# Mutating a minibinder against a Clp R domain-containing protein

The target is a Clp R domain-containing protein from Bacteroidota.

Target sequence: MSTLTLNESMKTAVEIAQSLAKEYYNEYFYPAHLLRALLHKDVGLRSYLEVIGKDVGYFMEWAEVRMEECPKAAKTKETITGDEKVKLVFEEADNIRIKLGLDLVSPICVIAALSKPGVAFSSEQLKSLPLKEKEVLEENSNIR

Starting binder: QSYKEQAKKLLEEIARKHGLTEEQFIILRVYVRENPGLTIEQLRKELEKMAVILKEFEKGKNKGGGGKSLLKLLKQ

The two are predicted to dock like this:
């Protein structure tokens, strides 16, 4: 389930990802739901992405295409947990947290993890997502 | 059928007809999200036009053409 290392913004993002999975009739929330949730205004990542020159609307549509492709549930559950790939995302986000010297996993850590080929998305999928881990982390290295 | 479902079907139809790349498809989805006041008929006309322009830009980029700025036309 959740680890005790998430900051409040990231906890909010997980709750939104669960709501999105319900909206899309998915049995689990997947990395695409997590990406879409990170872009919600209440998470606070939008302005950062805009500062580094990213088109948030494009990212939202990119994620939504993939949410539409996720497996549908036979029955809607009250509580939706993350898919195994979401676990891999959080493991990599925790590695990034450690490298940055942070106490808690933040939205920056998670979106950086999502941008890495082979964690959640293949290299082929990421060809159309203009976000590199280096871009995310270099701008954030001076913000603690 | 709801407007959202009709727009989604239209996007898929246009993507298939013109052989859009993933990036090009997503650009059209952004256009639809940003233009909620258009009818499906109006969307079709605009999306067809955009699809042609995006494929033309793709050909010019691949052949090293530095001719015309496609971005100005898309932002009208």
């Amino acid at each position: 389930m959740s680890t005790l290392t998430l900051n409040e913004s990231m906890k909010t993002a997980v709750e939104i990802a669960q709501s999105l999975a319900k909206e899309y009739y998915n049995e689990y929330f997947y990395p695409a739901h997590l990406l879409r949730a990170l872009l919600h205004k209440d998470v606070g990542l939008r302005s950062y992405l805009e500062v580094i020159g990213k088109d948030v609307g494009y990212f939202m549509e990119w994620a939504e295409v993939r949410m539409e492709e996720c497996p549908k549930a036979a029955k809607t559950k009250e509580t939706i947990t993350g898919d195994e790939k979401v676990k891999l995302v959080f493991e990599e986000a925790d590695n990034i947290r450690i490298k940055l010297g942070l106490d808690l996993v933040s939205p920056i850590c998670v979106i950086a993890a999502l941008s890495k080929p082979g964690v959640a998305f293949s290299s082929e999928q990421l060809k159309s997502l203009p976000l590199k881990e280096k871009e995310v982390l270099e701008e954030n290295s001076n913000i603690r | 059928q709801s407007y959202k479902e009709q727009a989604k079907k239209l996007l898929e139809e246009i993507a298939r007809k013109h052989g859009l790349t993933e990036e090009q498809f997503i650009i059209l989805r952004v256009y639809v999200r940003e233009n909620p006041g258009l009818t499906i008929e109006q969307l079709r006309k605009e999306l067809e036009k955009m699809a042609v322009i995006l494929k033309e830009f793709e050909k010019g980029k691949n052949k090293g053409g530095g001719g015309k700025s496609l971005l100005k036309l898309l932002k009208q």

Every structure and binding effect described here is a computational prediction, not a measurement.

## E22T + I26T

There is reason to expect that E22T + I26T makes binding much weaker than the starting design's. Both positions are on binder helix 2. Originally, Glu22 forms a salt bridge with target Arg66 and touches Ser128, while binder Ile26 nestles against target Tyr58, Glu61 and Trp62. The mutant cannot be placed reliably on the target. Threonine lacks glutamate's charge and some of isoleucine's hydrophobic surface, so either mutation could be responsible.

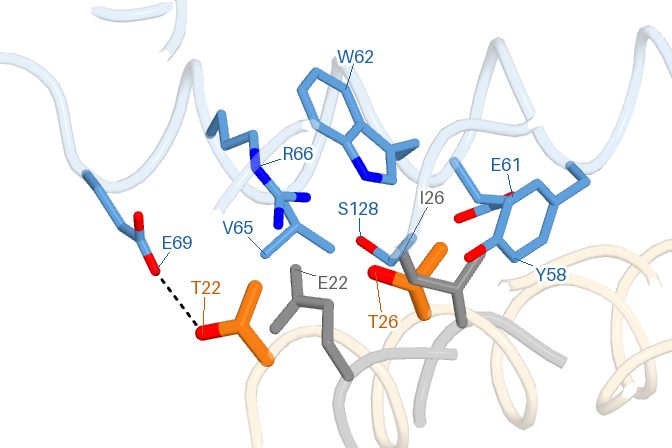
E22T + I26T, with old side chains in gray, new ones in orange, and target residues including Tyr58, Trp62 and Arg66 in blue. These views use one predicted model apiece and draw its polar contacts as dashes; a bond that most other predictions lack is treated as absent in the text.

## K8N + R29Y

For the K8N + R29Y mutant, we'd expect binding to be far weaker than that of the incumbent, which is still the starting design. Binder Lys8, on helix 1, pairs with target Glu68. Binder Arg29, on helix 2, lies against target Val65 and forms salt bridges with Glu61, Glu64 and Glu68. The mutant has no dependable binding mode. Removing positive charge opposite this acidic patch is the likely problem, though the mutations' effects can't be separated.

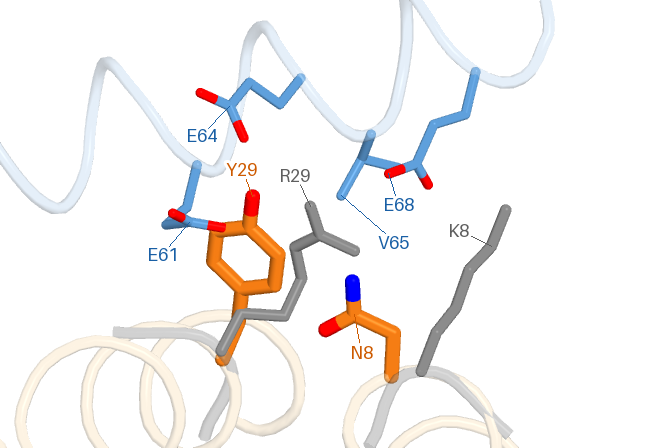
K8N + R29Y laid onto the earlier design's pose, with target Glu61, Glu64, Val65 and Glu68.

## K8Q + I26V

The K8Q + I26V change seems to hurt predicted binding badly. Glutamine cannot reproduce the salt bridge from binder Lys8 to target Glu68, and valine offers less than binder Ile26 to the surface formed by target Tyr58, Glu61 and Trp62. These look like mild substitutions, yet together they leave the binder's placement uncertain.

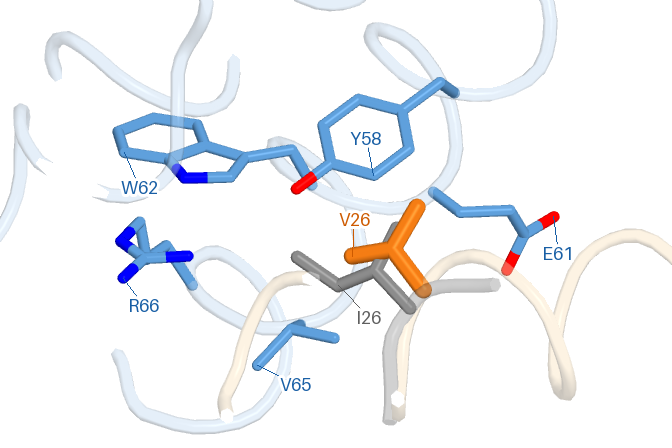
I26V laid onto the earlier design's pose, near target Tyr58, Glu61 and Trp62.

## E23Q

Consider E23Q. Relative to the incumbent, predicted affinity is raised. Binder residue 23, on helix 2, rests against target Tyr58 both before and after, so the contacts alone don't explain the gain. Plausibly, a neutral amide of similar shape is more welcome than a carboxylate near this acidic face of the target. E23Q is carried forward.

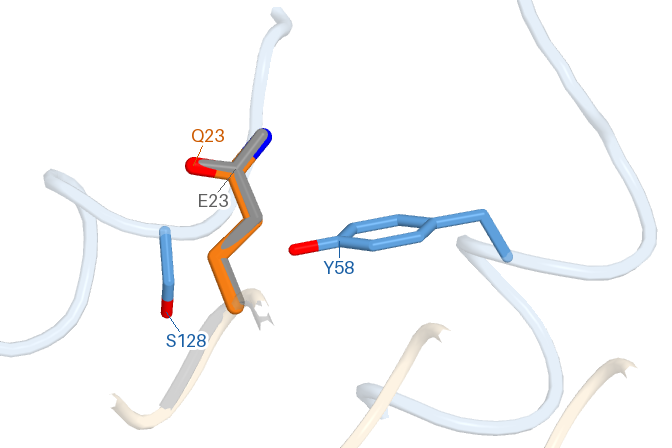
E23Q with target Tyr58 and Ser128.

## Q23I + R29N

Here's what Q23I + R29N does to this binder: it sharply lowers predicted affinity. Isoleucine replaces the glutamine beside target Tyr58, and asparagine replaces the arginine that reaches target Glu61, Glu64 and Glu68. No convincing complex emerges. A short, neutral residue seems a poor match for those carboxylates, but Q23I may contribute too. The E23Q design remains the incumbent.

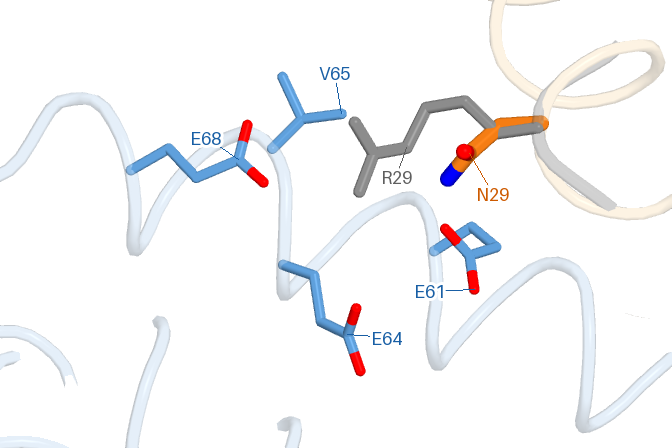
R29N laid onto the earlier design's pose, with target Glu61, Glu64, Val65 and Glu68.

## V30I

There is reason to expect that V30I makes binding weaker, and it is not kept. On binder helix 2, isoleucine meets target Tyr58 and Glu61 just as valine does. Elsewhere, binder Glu22 gains packing against target Arg66, and binder Arg33 no longer sits close to the like-charged target Arg36. Neither shift sounds harmful, so the contacts offer no clear explanation. The site may simply accommodate valine's smaller volume better.

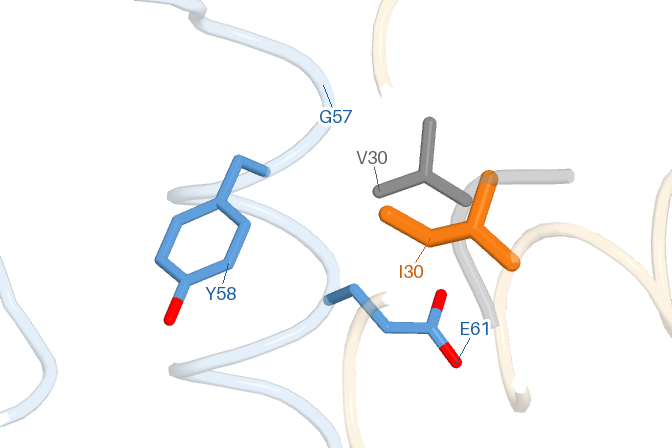
V30I with target Gly57, Tyr58 and Glu61.

## I26Y + I27M

For I26Y + I27M, we'd expect much weaker binding than the incumbent's. These neighbouring helix 2 isoleucines both lean on target Tyr58, with binder Ile26 also meeting target Glu61 and Trp62. The mutant's position on the target is unresolved. A tyrosine ring may be too bulky here, although the more flexible methionine could share the blame.

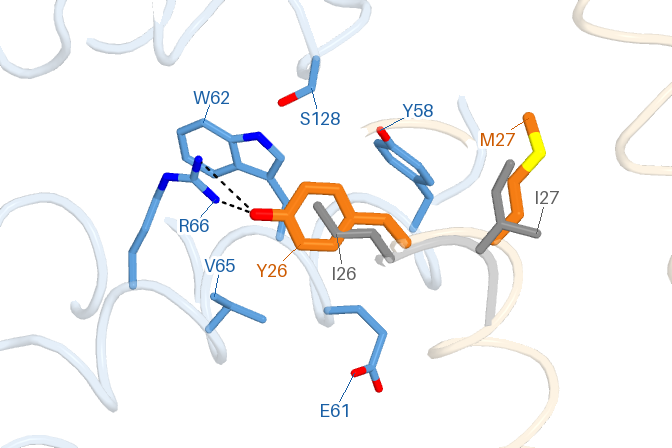
I26Y + I27M with target residues including Tyr58, Glu61 and Trp62.

## K75R

The K75R change seems to help predicted binding. Lys75, on binder helix 4, has no consistent partner, whereas arginine forms a salt bridge with target Asp55. Binder Leu71 also comes to rest against target Tyr58. Since the charge is unchanged, the benefit may come from arginine's reach and its broad guanidinium group, which pairs well with carboxylates. The incumbent now carries E23Q + K75R.

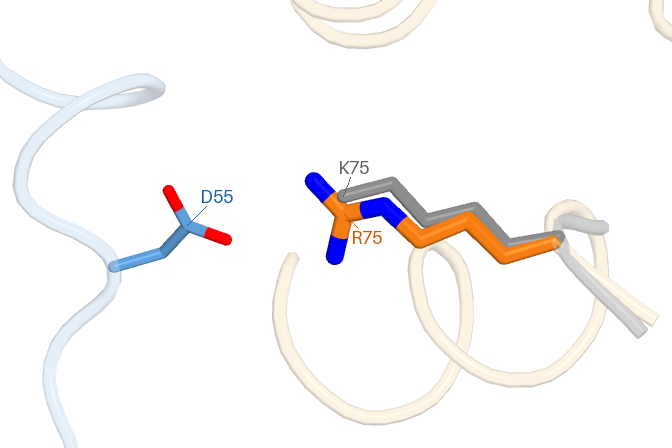
K75R with target Asp55.

## I27V + K68Q

Consider I27V + K68Q. Relative to the incumbent, computed affinity is essentially unchanged. Valine preserves the contact between binder position 27 and target Tyr58. In a binder loop, Lys68 only grazes target Gly53, while Gln68 hydrogen-bonds to that residue's backbone and lies against target Lys54, Asp55 and Pro130. Binder Gln23 trades target Tyr58 for Ser128, and binder Arg33 picks up target Met60. The new contacts bring no evident net benefit, and this mutant is not adopted.

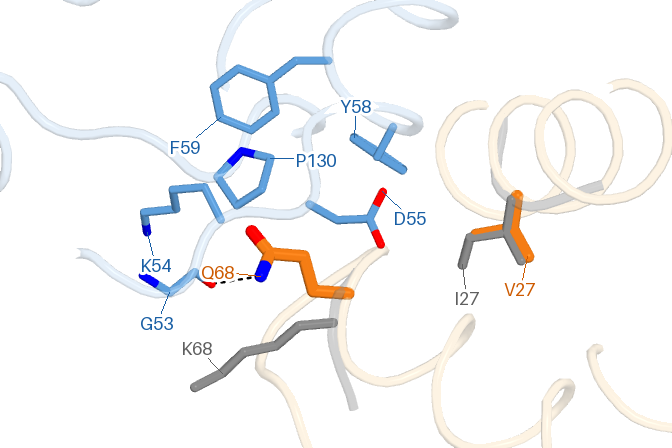
I27V + K68Q with target residues including Gly53, Asp55, Tyr58 and Pro130.

## I26W

Here's what I26W does on its own: it greatly lowers predicted affinity. Where binder Ile26 fits against target Tyr58, Glu61 and Trp62, tryptophan leaves no trustworthy bound arrangement. This isolates position 26 as sensitive. The threonine, valine and tyrosine mutants each carry another mutation, but they agree with the inference that this site needs isoleucine's size and shape as well as its hydrophobicity.

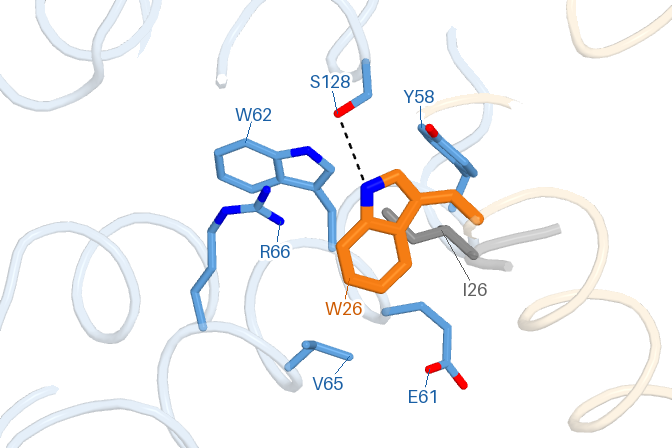
I26W with target residues including Tyr58, Trp62 and Val65.

## R29G

There is reason to expect that R29G makes binding far weaker. In the incumbent, Arg29 stretches across target Glu61 and Val65, pairing its charge with Glu61 and Glu68. Glycine can supply neither packing nor charge, and the mutant has no well-defined placement. Glycine may also loosen helix 2, but the loss of arginine is what this mutant shares with those containing R29Y and R29N.

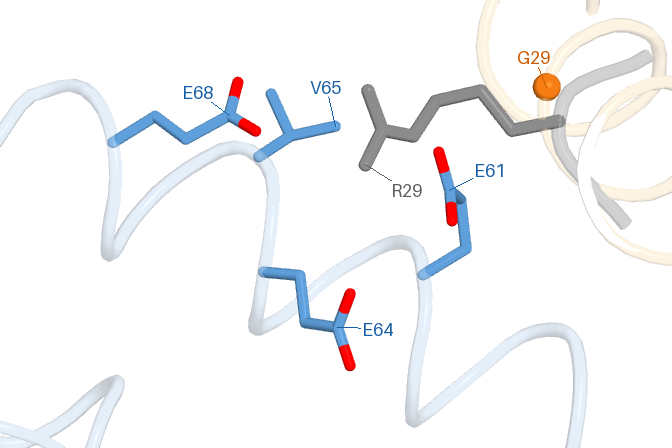
R29G with target Glu61, Glu64, Val65 and Glu68.

## K4R

For the K4R mutant, we'd expect binding on par with the incumbent's. Neither lysine nor arginine at this spot on binder helix 1 keeps in touch with the target. A swap that preserves charge and finds no partner presumably has little to offer, and the incumbent stays.

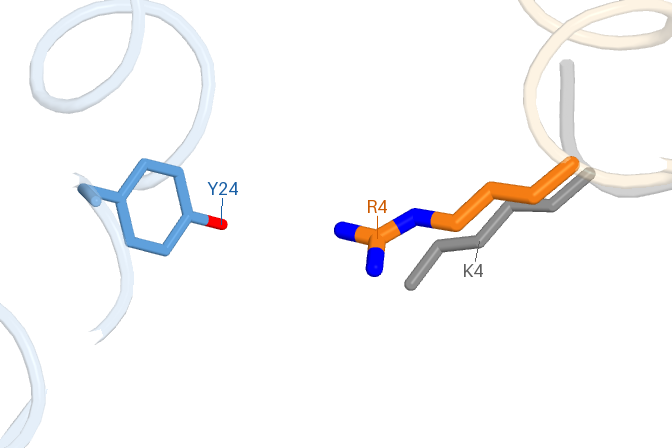
K4R with target Tyr24.

## M50Q + K68Q

The M50Q + K68Q change seems to help predicted binding. Position 50, on binder helix 3, has no lasting target contact before or after. Binder Gln68 gives up lysine's glancing touch on target Gly53 and, this time, finds no stable partner.

The larger differences are at the binder's C-terminal end. Leu73 now meets target Asp55, and binder Gln76 gains contact with target Lys54 and a hydrogen bond to the Asp55 backbone. Meanwhile, binder Leu71 leaves target Asp55 and Tyr58, and binder Arg75 loses its salt bridge. The gain may therefore be indirect, through a resettled tail, and neither mutation can take sole credit. Both are carried forward.

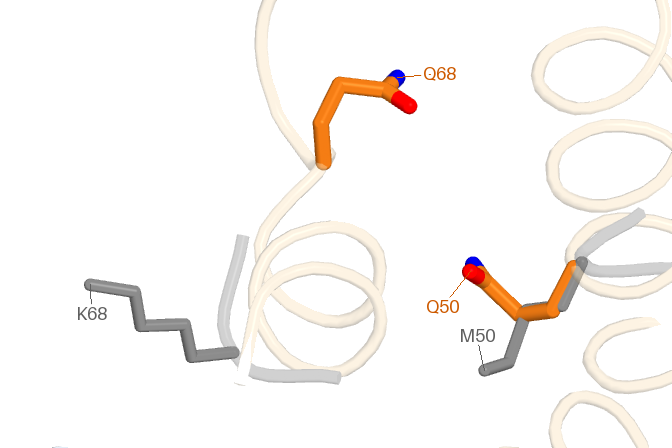
M50Q + K68Q, with the old binder laid onto the new pose and no target residue close enough to draw.

## F25Y

Consider F25Y. Relative to the new incumbent, modelled affinity is about the same. Either ring at this position on binder helix 2 just brushes target Val65. The added hydroxyl appears to have little to do at the edge of the interface, and Phe25 is retained.

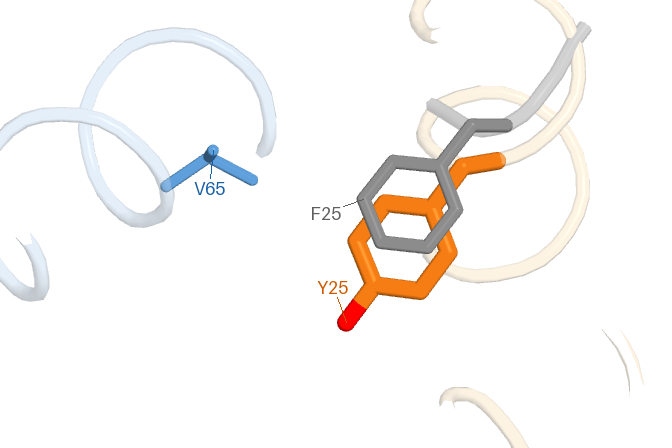
F25Y with target Val65.

## K4R + E12K

Here's what K4R + E12K does: it leaves predicted affinity roughly unchanged. Neither original helix 1 residue engages the target consistently. Binder Arg4 now hydrogen-bonds to target Tyr24, while binder Lys12 remains unpartnered. Extra positive charge apparently isn't enough when it doesn't meet the acidic patch. Neither mutation is kept.

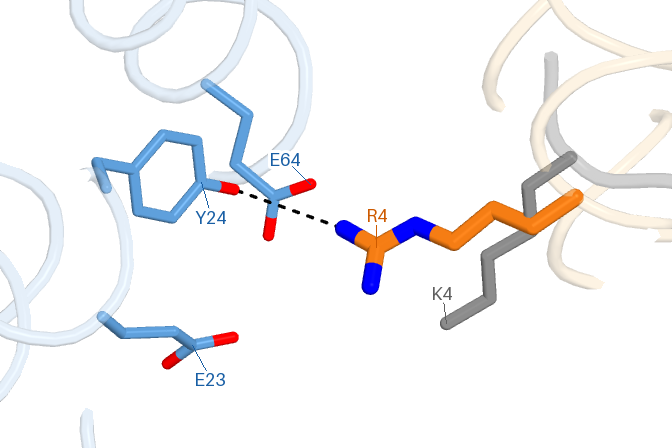
K4R with target Glu23, Tyr24 and Glu64.

## R29Y + Q76I

There is reason to expect that R29Y + Q76I makes binding much weaker. Tyrosine cannot maintain binder Arg29's salt bridges to target Glu61 and Glu68. Isoleucine replaces the binder's terminal Gln76, which sits against target Lys54, Asp55 and Pro130 and hydrogen-bonds to the Asp55 backbone. The resulting complex is too uncertain to read new contacts from. Given R29G, losing the arginine could be enough, so the cost of Q76I remains unknown.

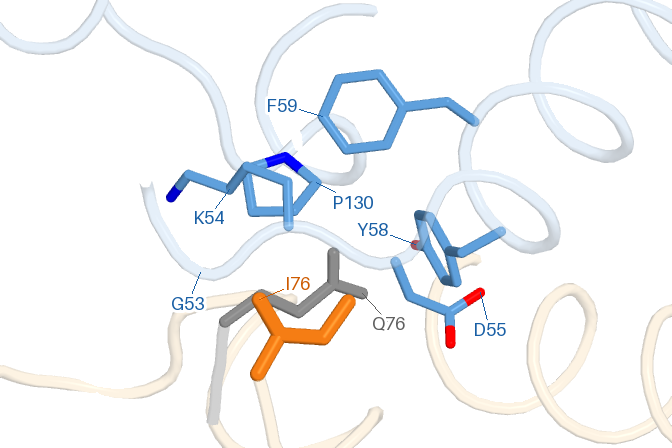
Q76I laid onto the earlier design's pose, near target Lys54, Asp55 and Pro130.

## E23Q + M50Q + K68Q + K75R

The best design overall carries these four mutations. It has a confidently modelled interface and is predicted to bind far better than the starting binder.

Final sequence: QSYKEQAKKLLEEIARKHGLTEQQFIILRVYVRENPGLTIEQLRKELEKQAVILKEFEKGKNKGGGGQSLLKLLRQ

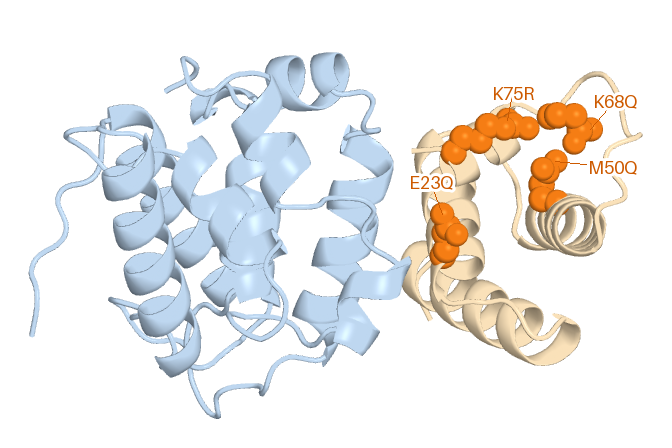
The whole final complex, with the target in pale blue, the binder in pale orange, and side chains that differ from the start as orange spheres.

## What this target wants from a binder

The predictions favor a helix that brings compact hydrophobic side chains to the target's aromatic residues and positive charges to its glutamates. The clearest cases are binder Ile26, against target Tyr58 and Trp62, and binder Arg29, reaching target Glu61 and Glu68. Nearby on the binder, valine is preferred to isoleucine at position 30, and neutral glutamine to glutamate at position 23.

Around that core, the final model keeps salt bridges from binder Lys8 to target Glu68, binder Glu22 to target Arg66, and binder Arg33 to target Glu61 and Glu64, although none of these residues is tested alone. At the target loop around Asp55, binder Leu73 and Gln76 supply packing and a hydrogen bond to the backbone. Binder Arg75 is favored when introduced, though its salt bridge does not persist, and Gln50 and Gln68 are favored as a pair.

The predictions argue against bulky aromatics at binder position 26, probably against smaller residues there too, and against giving up Arg29 or enlarging Val30. They show little return from conservative swaps at binder positions 4 and 25, or from positive charge added where it has no acidic partner.